Target, the carrier domain of nonribosomal peptide synthetase 4 from Gibberella zeae: TDTTFVGQLLRKIWASVLRIPDESKLSGRSFISLGGDSIMAMQVMSRCRDHSIQLTMRDIMSGKSISDLVTLIEKEG

Starting nanobody, numbered sequentially along its chain: QVQLVETGGGSVQAGDSLTLSCAASERLSNISAEGWYRQVPGKEREPVAALDYFLGRTNYADSVEGRFTISRDNAKNTMYLRMSSLKPEDTAVYYCAADVEDDDGWVFDYWGQGTQVTVSS

Predicted starting complex, target first:
Amino acid sequence: TDTTFVGQLLRKIWASVLRIPDESKLSGRSFISLGGDSIMAMQVMSRCRDHSIQLTMRDIMSGKSISDLVTLIEKEG
Amino acid sequence: QVQLVETGGGSVQAGDSLTLSCAASERLSNISAEGWYRQVPGKEREPVAALDYFLGRTNYADSVEGRFTISRDNAKNTMYLRMSSLKPEDTAVYYCAADVEDDDGWVFDYWGQGTQVTVSS
């Protein structure tokens, strides 16, 4: 479980876009394994951009968990 | 610095077709994905169509499936959105976007300034 600001934000965005209201179900899972597709990924990207967070389609669709993505974002920042 | 520019918007009547173009100011290599969003004032931007080069897929929002077609002409460094059977609810500002990964692993997220499409009943 990632308690950073970015991690909390990503969980809320994924939960909303994937329509999975129980955020505990996101832990350790990839966007694709939770049923995400490229249109949903574009919505994630758009919402992340609104918070000055840059993720690509490859980042989201490549099998990374939220924890992996937080690490990627914070390493690049 | 790369800039994306949308053209082809305008005012048309329901049932008409339009094709939007998205040209980059420089040749983009290593494009991982690109696509189109649209936004009605006061509402959230919504994705319309995506070209995902990583997975080799093209996806469309349910509201435009069967009516819109996204494509790319690499020789012209231009992406297109062909819109047919337009409806008043397709009225929005349309934005193109692209994700590019350079040789050093940096990720760039480019967006256009938008082009207005207005569809009258």

The site was mostly helical. Target Ile39, Met42, Met57 and Met61 offered hydrophobic surface, Ser38 and Gln43 offered hydrogen bonds, and Arg47, Arg49 and Arg58 supplied positive charge. The nanobody met it with its framework and all three CDR loops.

No binder here was made or tested; all structures and binding effects were predicted. Each trial was compared with the reference, the best design up to that point, and every swap was in the binder.

## Trial 1

Leu55Phe enlarged a CDR2 residue that lay against target Met61. Asp109Glu lengthened a CDR3 residue that formed a salt bridge with target Arg49 and touched Gln54. Under these swaps, predicted binding was far worse. No reliable pose emerged, so contacts could not explain why two conservative changes cost so much. The starting design remained the reference.

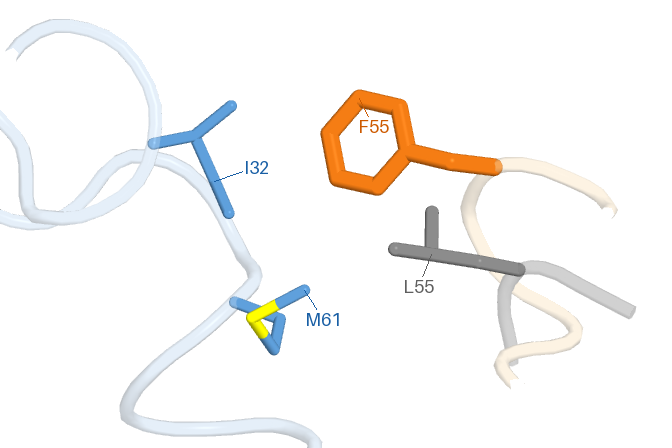
Leu55Phe near target Ile32 and Met61, with the old side chain gray, the new one orange and target residues blue. Each close-up shows one of several predicted models, with close polar atoms joined by dashes; the text follows the consensus of the predictions, so the two can differ.

## Trial 2

Ser32Leu changed a CDR1 residue with no lasting target contact. Asp99Leu replaced a CDR3 residue that touched target Thr56 and hydrogen-bonded to the Met57 backbone. The verdict: probably a much worse binder. The variant could not be placed with confidence and was dropped. Leucine cannot make that side-chain hydrogen bond, though either swap could have been responsible.

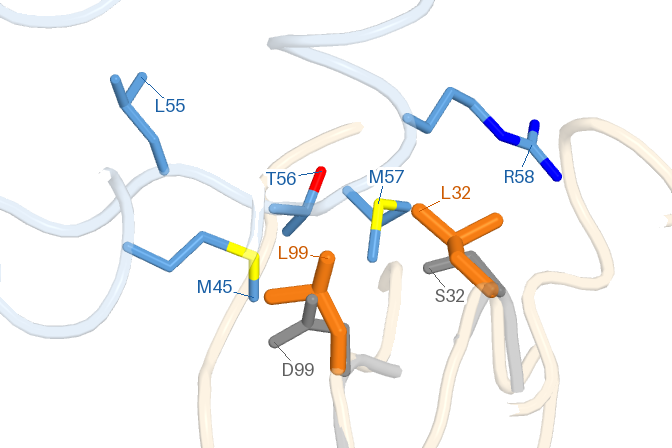
Asp99Leu and Ser32Leu laid onto the earlier pose, near target Met45, Thr56 and Met57.

## Trial 3

Asp99Glu lengthened the acid beside target Thr56 and Met57, while Phe108Leu shrank a CDR3 residue that grazed target Gln54. This pair left predicted binding about the same. Glu99 kept the backbone hydrogen bond and also reached target Met45; Leu108 made no regular contact. Position 99 apparently had room for a longer side chain. Neither swap was kept.

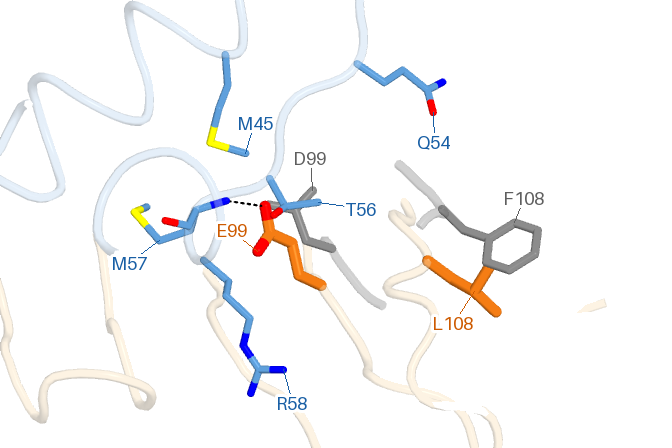
Asp99Glu and Phe108Leu with target Met45, Gln54, Thr56 and Met57.

## Trial 4

Both swaps fell in CDR2. Phe54Asp replaced a ring resting on target Arg58 and Ser62, and Asn59Trp replaced an amide that hydrogen-bonded to target Ser38 and touched Ile39. With them, modelled binding was far worse, and no dependable pose remained. Losing the ring's packing or crowding a small polar site could each account for this. Both were discarded.

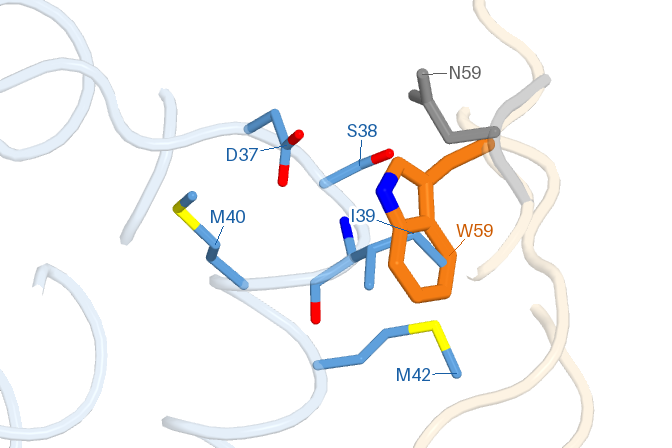
Asn59Trp laid onto the earlier pose, near target Asp37, Ser38 and Ile39.

## Trial 5

Ser32Asn altered the CDR1 serine that stood clear of the target, and Ala50Tyr enlarged a CDR2 residue nestled against target Met42. This was probably a far weaker binder, without a credible pose. A tyrosine may not fit where a methyl group met the helix, although the serine could also have mattered for loop shape. The reference stayed.

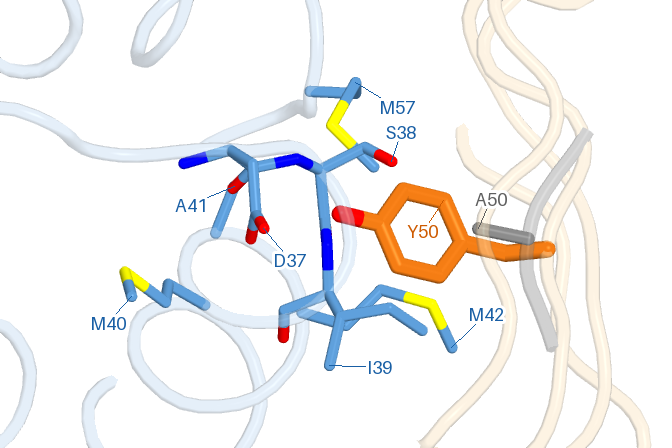
Ala50Tyr laid onto the earlier pose, near target Ser38, Ile39 and Met42.

## Trial 6

Phe108Met replaced the ring brushing target Gln54, and Asp109Glu again extended the partner of target Arg49. The pair sharply hurt predicted binding and was rejected. With no trustworthy pose, the cause stayed open. Glu109 was shared with trial 1, but had not been examined alone.

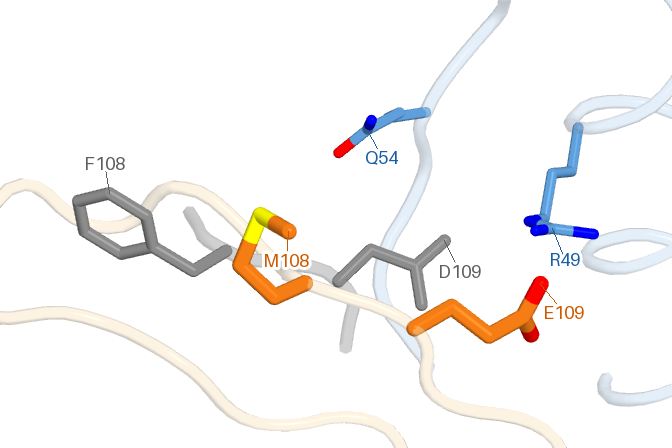
Asp109Glu and Phe108Met with target Arg49 and Gln54.

## Trial 7

Glu101Asp shortened the CDR3 acid paired with target Arg58, and Asp109Glu lengthened the one paired with target Arg49. Under this combination, predicted binding was better, and it became the reference.

Both salt bridges disappeared as the pose shifted. Asp101 had no steady partner, while Glu109 hydrogen-bonded to target Gln54. Binder Trp106 settled onto target Met42 and Met45, and binder Ala33 and Phe54 lost their contacts. Burying tryptophan against methionines may have outweighed those losses. Glu109 was evidently acceptable in this setting.

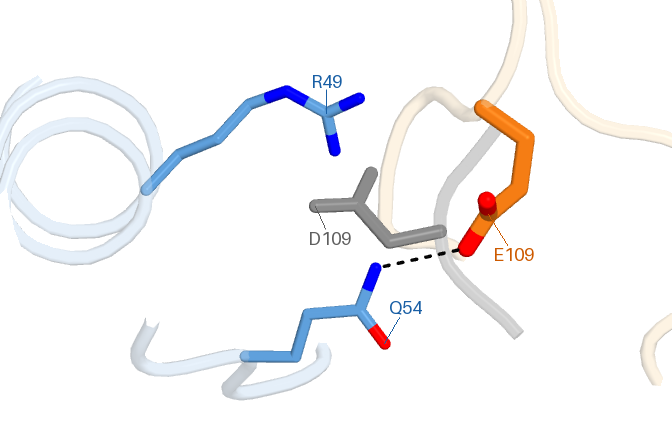
Asp109Glu with target Arg49 and Gln54.

## Trial 8

Ala33Val in CDR1 and Leu55Phe in CDR2 enlarged residues that now had no persistent target contact. The assessment: probably a much worse binder, so neither was retained. Val33 reached target Met42 and Met57, and Phe55 reached Met61. However, binder Trp106 lost its packing on target Met42 and Met45 and its backbone hydrogen bond with Met57. Valine and tryptophan may have competed for the same surface.

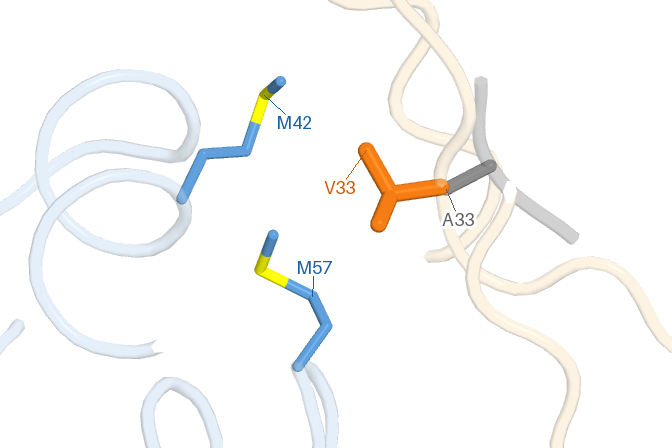
Ala33Val with target Met42 and Met57, the old binder laid onto the new pose.

## Trial 9

Phe54Tyr added a hydroxyl to a ring now out of contact. In CDR3, Gly105Tyr replaced a glycine skimming target Thr56 and Arg58, and Trp106Leu removed the ring lying on target Met42, Met45 and Met57. Together they greatly weakened predicted binding and were dropped. The pose moved: Tyr54 met target Arg58 and Ser62, but neither Tyr105 nor Leu106 held the target. Loss of the CDR3 anchor was a plausible cause.

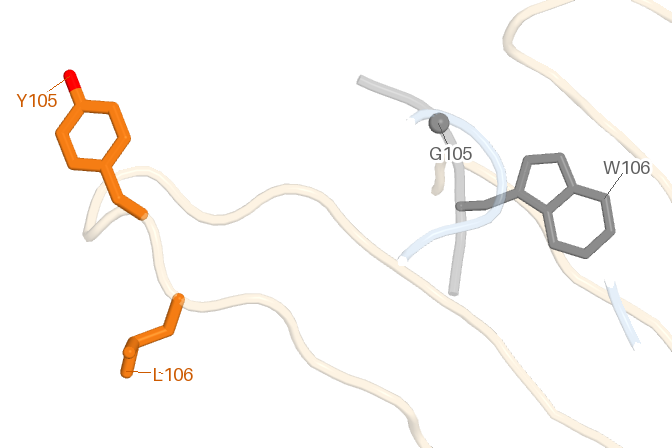
Trp106Leu and Gly105Tyr, the old binder laid onto the new pose, with no target residue close enough to draw.

## Trial 10

Asn59Leu removed the amide bonded to target Ser38. Gly105Phe added bulk near target Thr56 and Arg58, and Trp106Phe shrank the ring on the methionines. With these swaps, computed binding was far worse. No convincing pose was found, and the reference stood. A lost hydrogen bond, a strained loop or reduced packing could each have contributed.

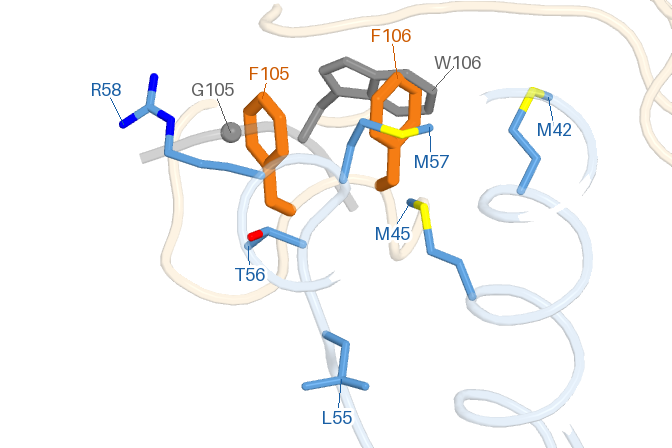
Trp106Phe and Gly105Phe laid onto the earlier pose, near target Met42, Met45, Met57 and Arg58.

## Trial 11

Asp104Gly changed a CDR3 residue whose backbone hydrogen-bonded to target Arg58, and Gly105Pro changed its neighbor, in slight contact with target Thr56 and Arg58. The result was probably a far poorer binder, lacking any reliable pose, and was set aside. Glycine loosens a backbone and proline restricts it, so the pair may have reshaped the loop.

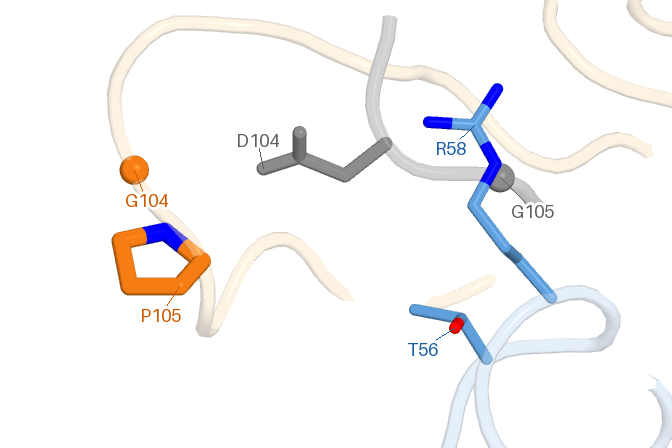
Gly105Pro and Asp104Gly laid onto the earlier pose, near target Thr56 and Arg58.

## Trial 12

Phe54His changed the disengaged CDR2 ring, and Gly105Phe again replaced the glycine beside target Thr56 and Arg58. These swaps badly hurt predicted binding and were not kept. His54 found no steady partner, and Phe105 only brushed target Thr56. Binder Trp106 lost target Met42, and binder Glu109 lost its hydrogen bond to target Gln54. Bulk at 105 may have unsettled CDR3.

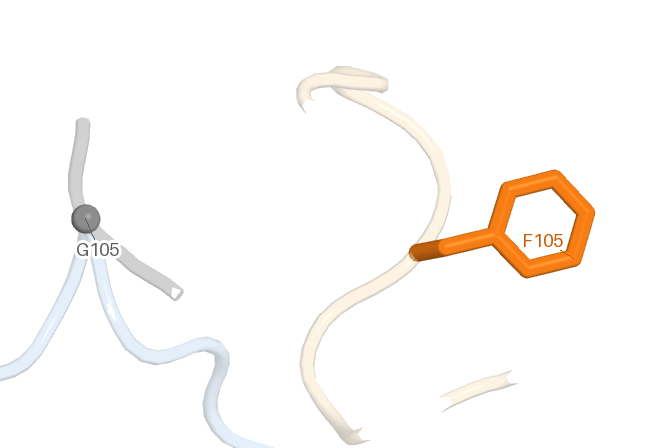
Gly105Phe, the old binder laid onto the new pose, with no target residue close enough to draw.

## Trial 13

Ala33Val, Phe54Tyr and Asp99Tyr changed one residue in each CDR, none in steady contact in the reference. Under the three, predicted binding was better, and all were carried forward.

In a shifted pose, Val33 lay against target Ser38 and Met57, Tyr54 against Met61, and Tyr99 against Met45 and Met57. Binder Ala50 and Trp106 lost target Met42. Aromatic rings pack well on flexible methionine side chains, so Tyr99 may have offset the tryptophan's reduced role, as nothing did in trial 8. No single swap could be credited.

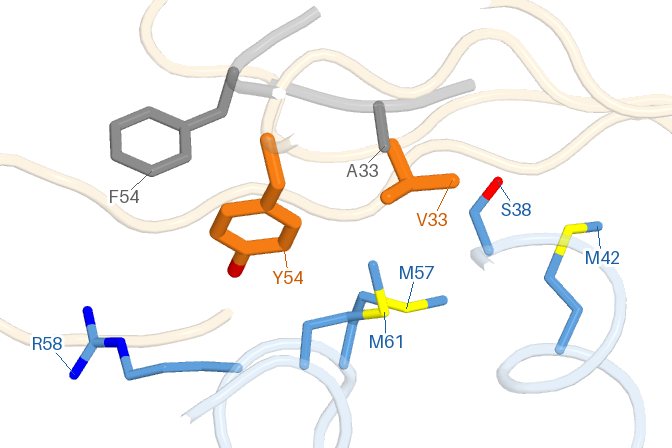
Phe54Tyr and Ala33Val with target Ser38, Met42, Met57, Arg58 and Met61, the old binder laid onto the new pose.

## Trial 14

Leu55Phe returned alone, with the leucine once more touching target Met61. The verdict: probably a better binder, and the new reference. Phe55 kept target Met61 and extended to Ile32, suggesting that the larger ring covered more hydrophobic surface. Its presence in the poor variants of trials 1 and 8 suggested that its value depended on the pose and accompanying swaps.

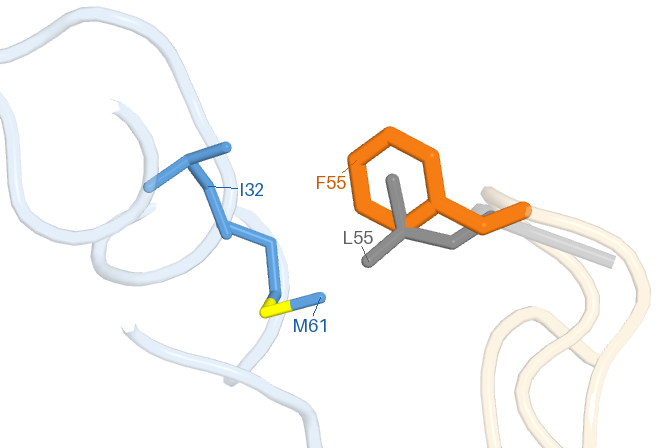
Leu55Phe with target Ile32 and Met61.

## Trial 15

Ile31Val trimmed a CDR1 residue without regular target contact, and Val107Ser replaced a CDR3 residue resting on target Thr56 and Arg58. They made little difference to predicted binding, and the reference stayed. Val31 remained uninvolved, Ser107 kept only target Thr56, and binder Val33 gained target Met42. Hydrophobic packing at 107 seemed dispensable here.

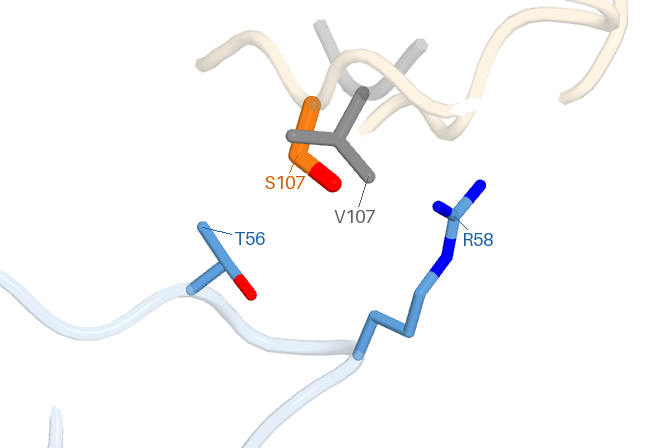
Val107Ser with target Thr56 and Arg58.

## Trial 16

Tyr54Arg exchanged the ring on target Met61 for a long, positive side chain. With it, modelled binding was essentially unaffected, and Tyr54 was retained. Arg54 merely grazed target Arg58 and Met61. Binder Gly105 and Val107 lost their contacts, while binder Val33, Tyr37 and Phe108 gained others. These changes may have balanced out; the ring at 54 did not appear essential.

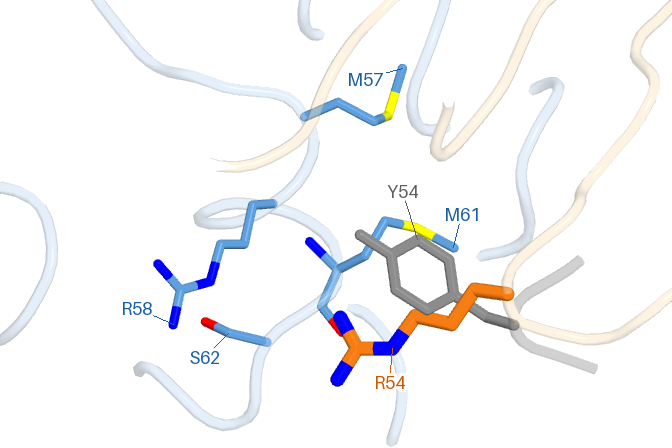
Tyr54Arg with target Met57, Arg58, Met61 and Ser62.

## Trial 17

Leu28Ile changed a CDR1 residue with no lasting contact, and Gly105Ser replaced the glycine whose backbone now hydrogen-bonded to target Arg58. The outcome was probably a better binder, which became the reference.

Neither new side chain held the target. Binder Asp103 instead formed a salt bridge with target Arg58, binder Val33 reached target Met42, and binder Phe108 took over target Thr56 from binder Val107. The benefit was likely indirect, perhaps through a resettled CDR3, though the swaps were not separated.

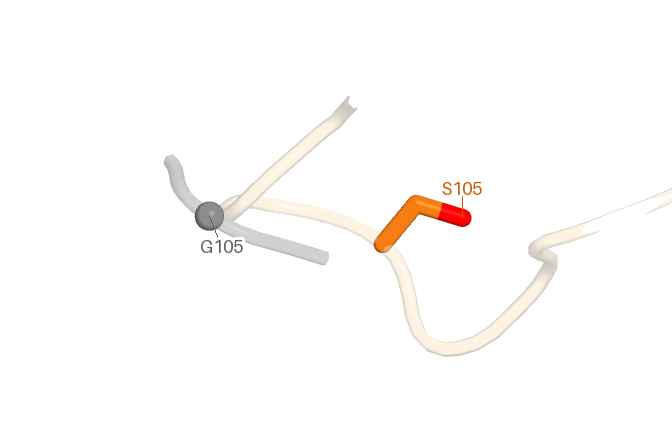
Gly105Ser, the old binder laid onto the new pose, with no target residue close enough to draw.

## Trial 18

Phe55Leu took away the ring on target Ile32 and Met61, and Phe108His altered the ring on target Thr56. The pair scarcely changed predicted binding and was not adopted. Leu55 made no steady contact, while His108 stayed on target Thr56. The contacts did not explain why losing Phe55 cost so little; histidine may have compensated, or Phe55 may have mattered less by now.

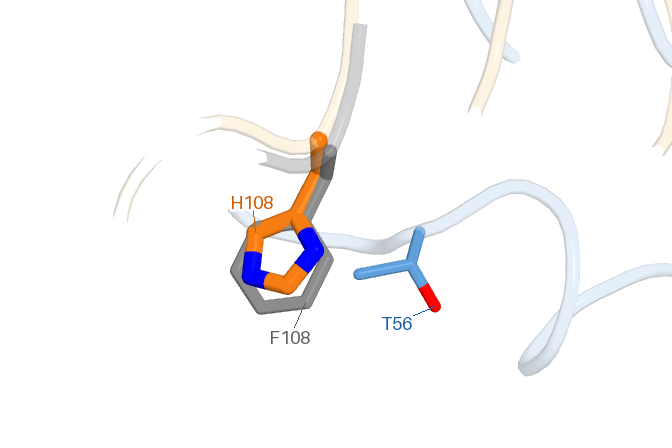
Phe108His with target Thr56.

## The best design

The trial 17 design was best overall, with a confidently modelled interface and predicted binding far better than at the start. It carried Leu28Ile, Ala33Val, Phe54Tyr, Leu55Phe, Asp99Tyr, Glu101Asp, Gly105Ser and Asp109Glu.

Final sequence: QVQLVETGGGSVQAGDSLTLSCAASERISNISVEGWYRQVPGKEREPVAALDYYFGRTNYADSVEGRFTISRDNAKNTMYLRMSSLKPEDTAVYYCAAYVDDDDSWVFEYWGQGTQVTVSS

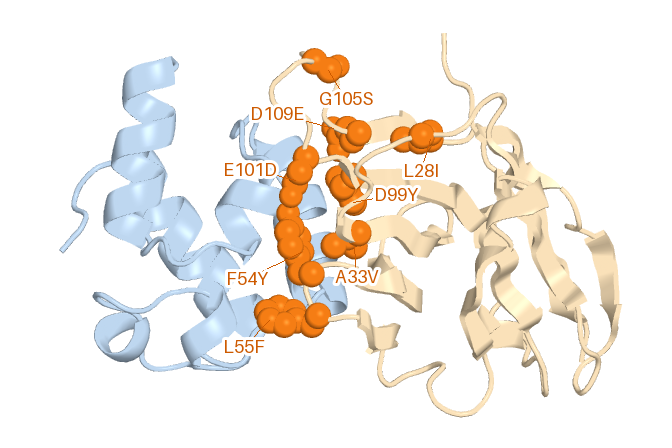
The final complex, target pale blue and binder pale orange, with side chains that differ from the start as orange spheres.

## What this target wants

The predictions favored hydrophobic cover for the target's methionines. Binder Val33 met target Met42 and Met57, Tyr99 met Met45 and Met57, and Tyr54 and Phe55 met Met61. Only Phe55, which also reached target Ile32, improved predicted binding on its own. Framework Tyr37 and Pro47 covered target Met42 throughout the comparison of start and finish, but were never varied.

Around this patch, the favored design set acids against arginines: binder Glu44, Asp62, Asp103 and Glu109 paired with target Arg47, Arg19, Arg58 and Arg49, respectively. It also kept a small Ala50, and an Asn59 hydrogen-bonded to target Ser38. Positions 54, 107 and 108 tolerated some polar replacements.

The predictions disfavored variants with bulk at binder position 50, hydrophobic residues at 59, aromatics or proline at 105, or replacements for Ser32 or Trp106. All came in combined swaps, so these cautions were tentative. Added contacts helped only in some settings, and the models favored judging each swap together with its neighbors and the resulting pose.